The target is the 4-methyl-5-thiazole monophosphate biosynthesis enzyme from Hexamitinae, or possibly one domain of it.

Target sequence: MANVLMYLYEGCEPVESLGTVDILRRCGATVTMYGHTDIIKMAHGIQVKADTTTLPSDLLDCIVLPGGMGWKNLQQDPQAKQLTKQYIDAGKIVAAICAAPSVALGYWGYLDGIKATCYPGAETIGLQKATFVEDRVVVDGQFVTSRGPGTALEFGLEIARQLKLDAESVMKATLIK

The starting design is a 77-residue minibinder: EDEDEDEDEDEEEIKIVKRHLKGMLIFLKWLVEEYRYYKNEGKSEEEVYKIVGKRMADFVELYAEALEKELEELRAQ

Folding the sequences together gives this model.
């Protein structure tokens, strides 16, 4: 019943994106990997075939913005900015990890007054008007934020909890502590 | 006197600059690992410089803009 949009882009982080997709699918979510192109060239030489190059006609339950060294391709993407605003306005879950909470969400002005985290050192870019914390995964209202590749599986589990899915069985089965 | 206010502003400017530089240094470590990855993969020096150089320029631009904005806000107080 839960539908998630994973917003892929050139240079996005493979553990943050694919790890989150894997965890959410194990939890029972339908995860659509969107990309501007059929093949997404991620960081570290990893390529993945997007599920679609056409955005769903309706908003899903959650949008996920992975980080990565290619963050500028997300930050400067007017479609990503406008789509994320639509998810925010509709009260949908908006999740971002690594640099993306700061260089995208915060940079776009969407995290003013919101408790959030990001990759260490990125907070000065876009989280100055947020309540920045260093917790591994942070939930504040509709927003879920996390820190980097090493927190990606925990991030996926928390998104699943916010979607009312059984994250705890998957946590045990995958040996996440 | 105005020197006390100038000294306090200078101290705050130094704190702001250090914070942004610390952020850039953290990402620089990631750039070094990316450089090593491409070199080990066998890309030419020219190819590696184009990829890593672009990413470095992007980070410099990002932090420079953030730094300038914060310093302007301080100086407008």
């Amino acid at each position: 019943m839960a539908n998630v949009l994973m917003y892929l882009y050139e240079g996005c982080e493979p553990v943050e994106s694919l790890g989150t997709v894997d965890i959410l699918r194990r939890c029972g979510a339908t995860v659509t990997m969107y990309g501007h192109t059929d093949i997404i060239k991620m960081a570290h030489g990893i390529q993945v075939k997007a599920d679609t190059t056409t955005l769903p006609s309706d908003l899903l339950d959650c949008i996920v913005l992975p980080g990565g060294m290619g963050w500028k391709n997300l930050q400067q993407d007017p479609q990503a900015k406008q789509l994320t605003k639509q998810y925010i306005d509709a009260g949908k879950i908006v999740a971002a990890i690594c640099a993306a909470p700061s260089v995208a969400l915060g940079y776009w002005g969407y995290l003013d007054g919101i408790k959030a985290t990001c990759y260490p050192g990125a907070e000065t870019i876009g989280l100055q008007k947020a309540t920045f914390v260093e917790d591994r995964v942070v939930v504040d209202g509709q927003f879920v934020t996390s820190r980097g590749p090493g927190t990606a599986l925990e991030f996926g589990l928390e998104i699943a909890r916010q979607l009312k899915l059984d994250a705890e069985s998957v946590m045990k089965a995958t040996l996440i502590k | 006197e105005d020197e006390d206010e100038d000294e306090d502003e200078d101290e705050e400017e130094i704190k702001i600059v250090k914070r942004h530089l610390k952020g850039m240094l953290i990402f620089l470590k990631w750039l070094v690992e990316e450089y090593r990855y491409y070199k080990n993969e066998g890309k030419s020096e020219e190819e590696v410089y184009k990829i890593v150089g672009k990413r470095m320029a992007d980070f410099v631009e990002l932090y420079a803009e953030a730094l300038e904005k914060e310093l302007e806000e301080l100086r407008a107080q």

The site on the target is made mostly of loops, carrying His44, Met69 and a stretch from Tyr119 to Gln128, with Trp71 and Lys72 on a helix. The binder meets it with two helices. All structures and effects on binding here are a model's predictions, untested by any assay. Each candidate changes the running best, initially the starting design, and is compared with it.

## Binder positions 23 and 27

What comes of Gly23Thr/Phe27Trp, when Gly23 grazes the target's Gly121 and Phe27 rests against its Tyr119 and Ala122?

The modelled interface deteriorates sharply, and the candidate is dropped. The model cannot place it reliably, so its contacts are unknown. Both changes add bulk near the same target loop, and either could crowd it.

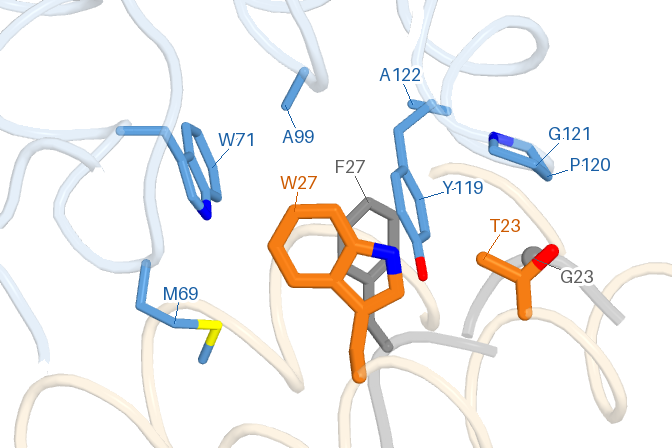
Gly23Thr/Phe27Trp near the target's Tyr119, Gly121 and Ala122, with old side chains gray, new ones orange and target residues blue. Each close-up shows one of several predicted models, with close polar atoms joined by dashes; a bond that most other predictions lack is treated as absent in the text.

## Binder positions 23 and 55

Arg55, on the second helix, lies against the target's Met69 and hydrogen-bonds to its backbone, while Gly23 sits by the target's Gly121. How does Gly23Thr/Arg55Met fare?

Predicted affinity is lower, so the starting design stays. Again no dependable pose emerges. The shared Gly23Thr is a suspect, though this pair cannot separate it from the loss of arginine.

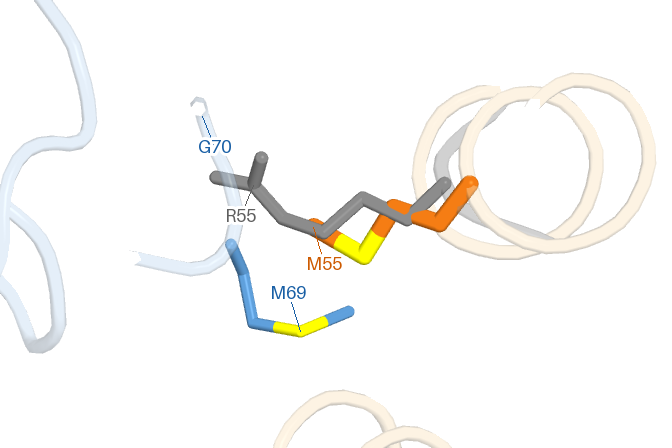
Arg55Met beside the target's Met69 and Gly70.

## Binder positions 63 and 70

What does Tyr63His/Glu70Tyr do? Tyr63 covers the target's Ile125 and hydrogen-bonds to its Gly121 backbone, and Glu70 hydrogen-bonds to its Gln128.

The pair is computed to be strongly unfavorable and is discarded. Its placement is uncertain. Histidine may be too short to reach the backbone, and tyrosine may suit Gln128 poorly.

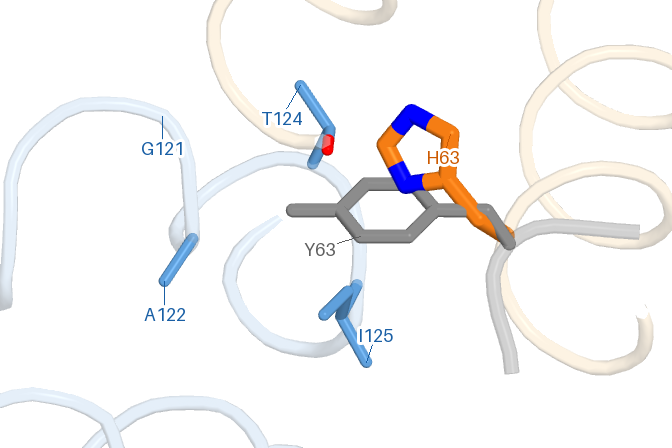
Tyr63His with the target's Gly121, Thr124 and Ile125.

## Binder positions 31 and 62

Leu31 touches the target's Met69, and Leu62 its Trp71 and Ile125. What follows from Leu31Ser/Leu62Asn?

Predicted affinity is much lower, leaving the running best as it was. The model finds no convincing arrangement. Small polar side chains probably cover these greasy surfaces poorly, and both residues favor helices less than leucine does.

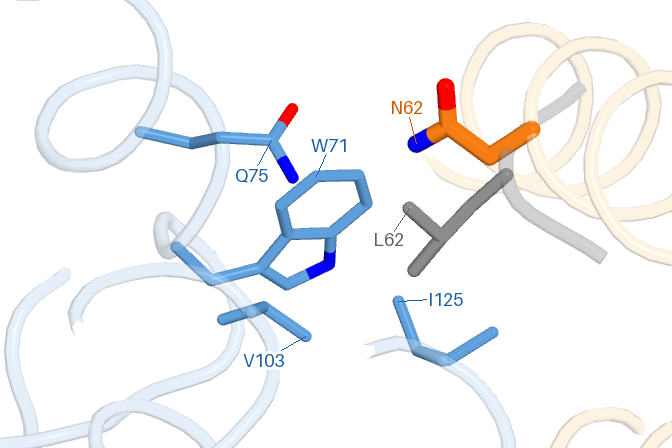
Leu62Asn, laid onto the earlier design's pose, near the target's Trp71, Gln75 and Ile125.

## Binder positions 27 and 59

How does the interface respond to Phe27Ile/Phe59Ile, which replaces one ring against the target's Tyr119 and Ala122 and another against its Met69 and Trp71?

The modelled interface improves, and this becomes the running best. Ile27 keeps Tyr119 but leaves Ala122, Ile59 only brushes Met69 and Trp71, and the binder's Ile26 loses Tyr119. Fewer contacts do not explain a gain. Smaller hydrophobic side chains may let the helices settle more comfortably, but neither change can be credited alone.

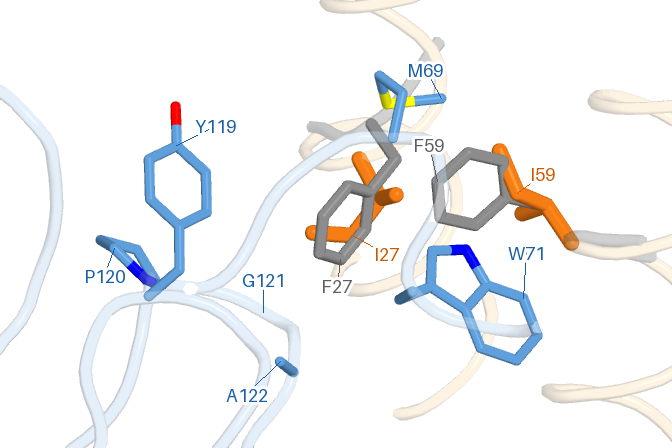
Phe27Ile/Phe59Ile among the target's Met69, Trp71, Tyr119 and Ala122.

## Binder position 26

Ile26 leans on the target's Pro120. What is the effect of Ile26Tyr?

This change is computed to be unfavorable, and isoleucine stays. Tyr26 still meets Pro120 and finds no new partner. Aromatic rings often stack well on proline, and the contacts leave the decline unexplained.

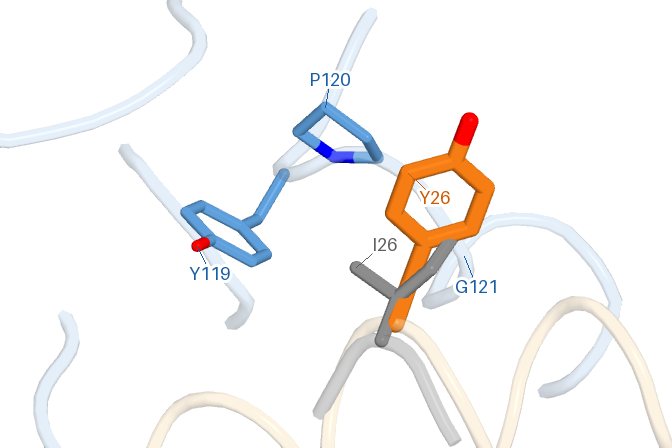
Ile26Tyr beside the target's Tyr119, Pro120 and Gly121.

## Binder position 55

What happens with Arg55Met alone, given that Arg55 both touches the target's Met69 and hydrogen-bonds to its backbone?

Predicted affinity is higher, and the change is carried forward. Met55 gives up the hydrogen bond but stays against Met69. On the first helix, Glu34 gains a hydrogen bond to the target's His44 and contact with Met69, Trp30 reaches the target's Gly68, and Tyr37 leaves its Gly45. An uncharged, flexible side chain plausibly suits Met69 and lets that helix reseat.

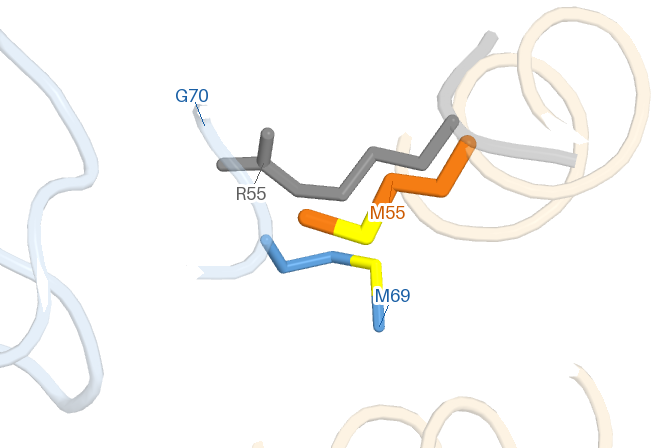
Arg55Met next to the target's Met69 and Gly70.

## Binder position 23

Gly23 makes only glancing contact with the target's Gly121. What does Gly23Thr do by itself?

The modelled interface deteriorates greatly, so glycine is kept. No trustworthy pose remains. The helix probably passes so close to the target loop that a branched side chain has no room, which could also account for the earlier pairs containing this change.

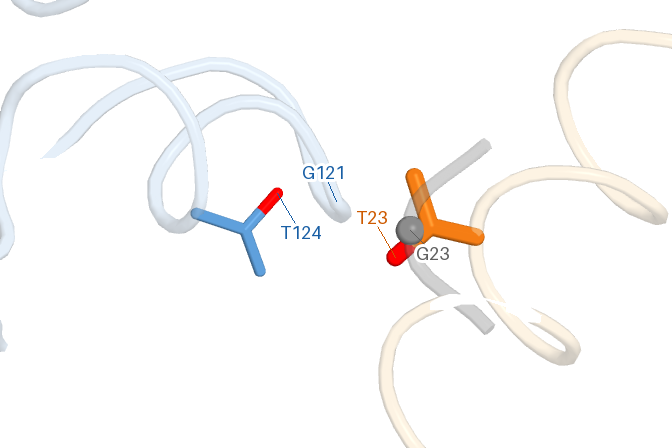
Gly23Thr facing the target's Gly121 and Thr124.

## Binder positions 30 and 70

Where does Trp30Thr/Glu70Gln lead? Trp30 spreads over the target's Gly68, Met69, Cys98 and Tyr119, and Glu70 touches and hydrogen-bonds to its Gln128.

The pair is computed to be favorable and joins the running best. Thr30 retains only Tyr119, while Gln70 holds Gln128 just as glutamate did. The contacts offer no clear reason. Relief of crowding or removal of a negative charge could contribute, and the two cannot be told apart here.

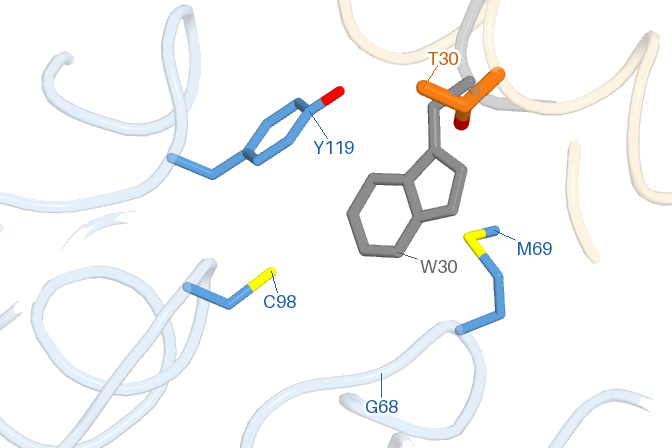
Trp30Thr with the target's Gly68, Met69, Cys98 and Tyr119.

## Binder positions 27 and 62

With Ile27 against the target's Tyr119, and Leu62 against its Trp71 and Ile125, how does Ile27Trp/Leu62Asn turn out?

Predicted affinity is lower, and neither change is kept. Trp27 extends across the target's Trp71, Ala99, Val103, Tyr119, Ala122 and Ile125. Asn62 keeps leucine's partners and hydrogen-bonds to the target's Gln75. The binder's Glu61 gains a salt bridge to the target's Lys72, while its Thr30 loses Tyr119. The cost of placing a polar amide on a hydrophobic patch may outweigh the added contacts.

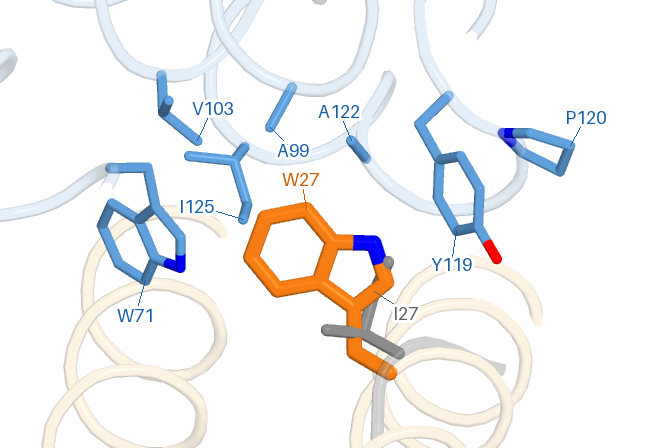
Ile27Trp among the target's Trp71, Ala99, Val103, Tyr119, Ala122 and Ile125.

## Binder positions 27 and 41

What about Ile27Trp/Glu41Gln, where Ile27 touches the target's Tyr119 and Glu41 has no lasting target contact?

Predicted affinity is essentially unchanged, and the running best stands. Trp27 again reaches widely, from the target's Trp71 to its Ala122, but the binder's Thr30 loses Tyr119, and Gln41 finds no steady partner. Tryptophan thus seems tolerated without benefit, which points to Leu62Asn as the likelier liability in the previous candidate.

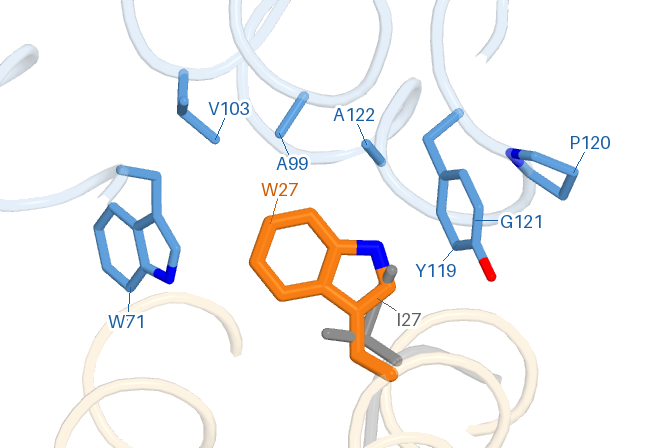
Ile27Trp near the target's Trp71, Val103, Tyr119 and Ala122.

## Binder positions 23 and 57

Gly23 skims the target's Gly121, and Ala57 makes no consistent contact with the target. What results from Gly23Thr/Ala57Lys?

The pair is computed to be highly unfavorable and is set aside. The model cannot settle on a pose. Gly23Thr behaved this way alone, so it is the probable cause, and little can be learned about lysine at 57.

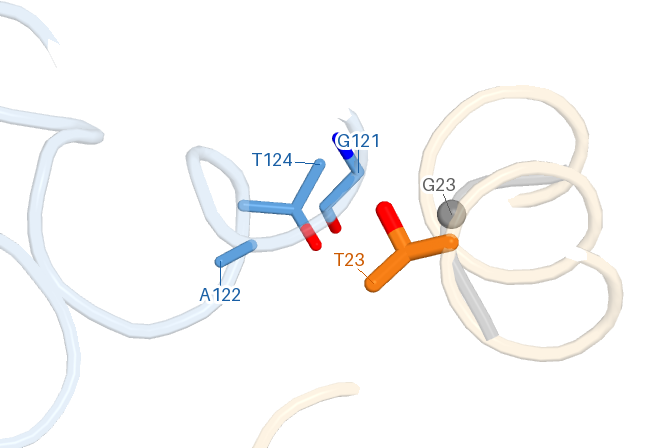
Gly23Thr, laid onto the earlier design's pose, by the target's Gly121, Ala122 and Thr124.

## Binder positions 19 and 63

How does Arg19Ala/Tyr63Lys compare, when Arg19 lies along the target's Thr124 and Tyr63 engages its Ile125 and Gly121 backbone?

The modelled interface deteriorates severely, and both original residues stay. Ala19 hardly reaches Thr124. Lys63 keeps the Gly121 hydrogen bond and the Ile125 contact, and adds a hydrogen bond to Thr124. Hydrogen bonding therefore seems insufficient: losing the ring, partly burying a charge or uncovering Thr124 may each be costly.

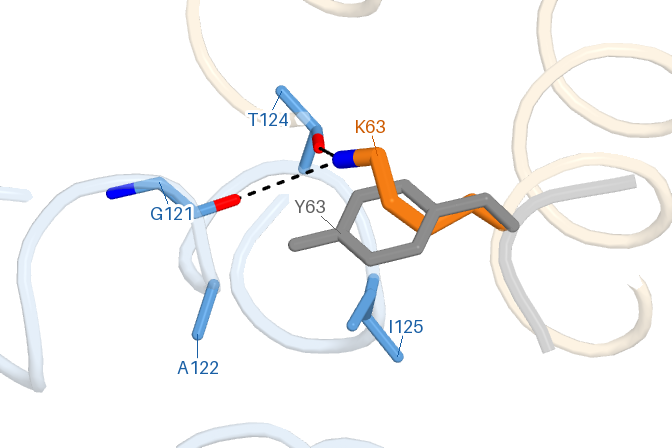
Tyr63Lys with the target's Gly121, Thr124 and Ile125.

## Binder positions 55 and 63

Met55 nestles against the target's Met69, and Tyr63 meets its Gly121 backbone and Ile125. What does Met55Gln/Tyr63Asn bring?

Predicted affinity is lower, so the running best holds. Gln55 still touches Met69 and Asn63 still touches Ile125, but the Gly121 hydrogen bond is gone. The binder's Ile27 shifts from the target's Tyr119 to its Ala122, and Leu62 gains its Val103 and Tyr107. Both changes put amides against hydrophobic partners, so either may be responsible.

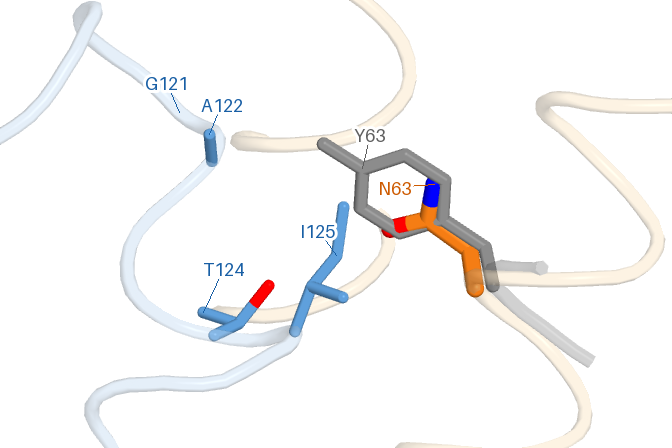
Tyr63Asn near the target's Gly121, Ala122 and Ile125.

## Binder positions 27 and 34

What is the result of Ile27Lys/Glu34Asp? Ile27 rests on the target's Tyr119, while Glu34 hydrogen-bonds to its His44 and touches its Met69.

The pair is computed to be very unfavorable and is not adopted. Lys27 leaves Tyr119 and only grazes the target's Trp71, and Asp34 scarcely reaches His44 or Met69. A new salt bridge from the binder's Glu61 to the target's Lys72 does not compensate. Aspartate is probably too short, and lysine poorly matched to its nonpolar surroundings.

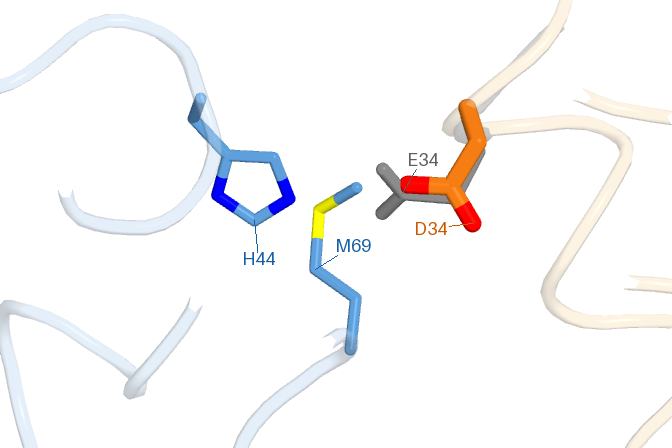
Glu34Asp beside the target's His44 and Met69.

## What the target wants

The best design carries Phe27Ile/Trp30Thr/Arg55Met/Phe59Ile/Glu70Gln. Its predicted affinity is much higher than the starting design's, and its interface is modelled with confidence.

Final sequence: EDEDEDEDEDEEEIKIVKRHLKGMLIILKTLVEEYRYYKNEGKSEEEVYKIVGKMMADIVELYAEALEKQLEELRAQ

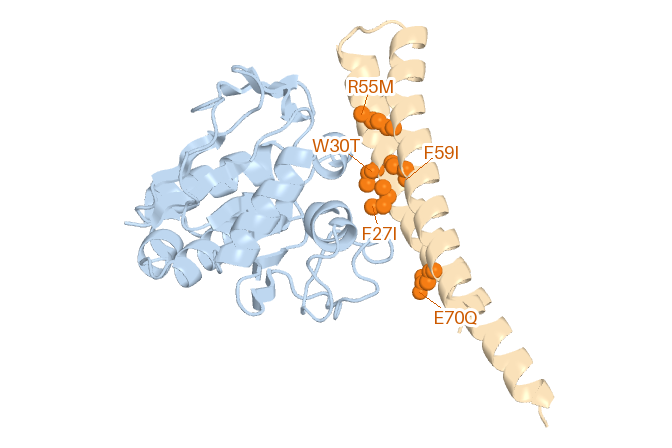
The final complex, with the target pale blue, the binder pale orange and side chains that differ from the start as orange spheres.

The predictions favor moderately sized hydrophobic side chains at the binder's center: Ile26 on the target's Pro120, Ile27 on its Tyr119, Met55 on its Met69, and Leu62 on its Trp71 and Ile125. Tyr63 supplies both a ring for the target's Ile125 and a hydrogen bond to its Gly121. Smaller residues at 30 and 59 are compatible with a better modelled interface, though each arrived with another change.

Around this center, the favored design pairs the binder's Glu34 and Tyr37 with the target's His44, Asp58 with its Lys72, Gln70 with its Gln128, and Arg19 and His20 with its Thr124. Of these, positions 20, 37 and 58 were never varied.

The clearest things to avoid are threonine in place of the binder's Gly23 and tyrosine at 26. On evidence from paired changes, the predictions also disfavor polar or charged replacements at 27, 62 and 63, and a shorter acid at 34. Extra contacts alone do not promise higher predicted affinity at this site.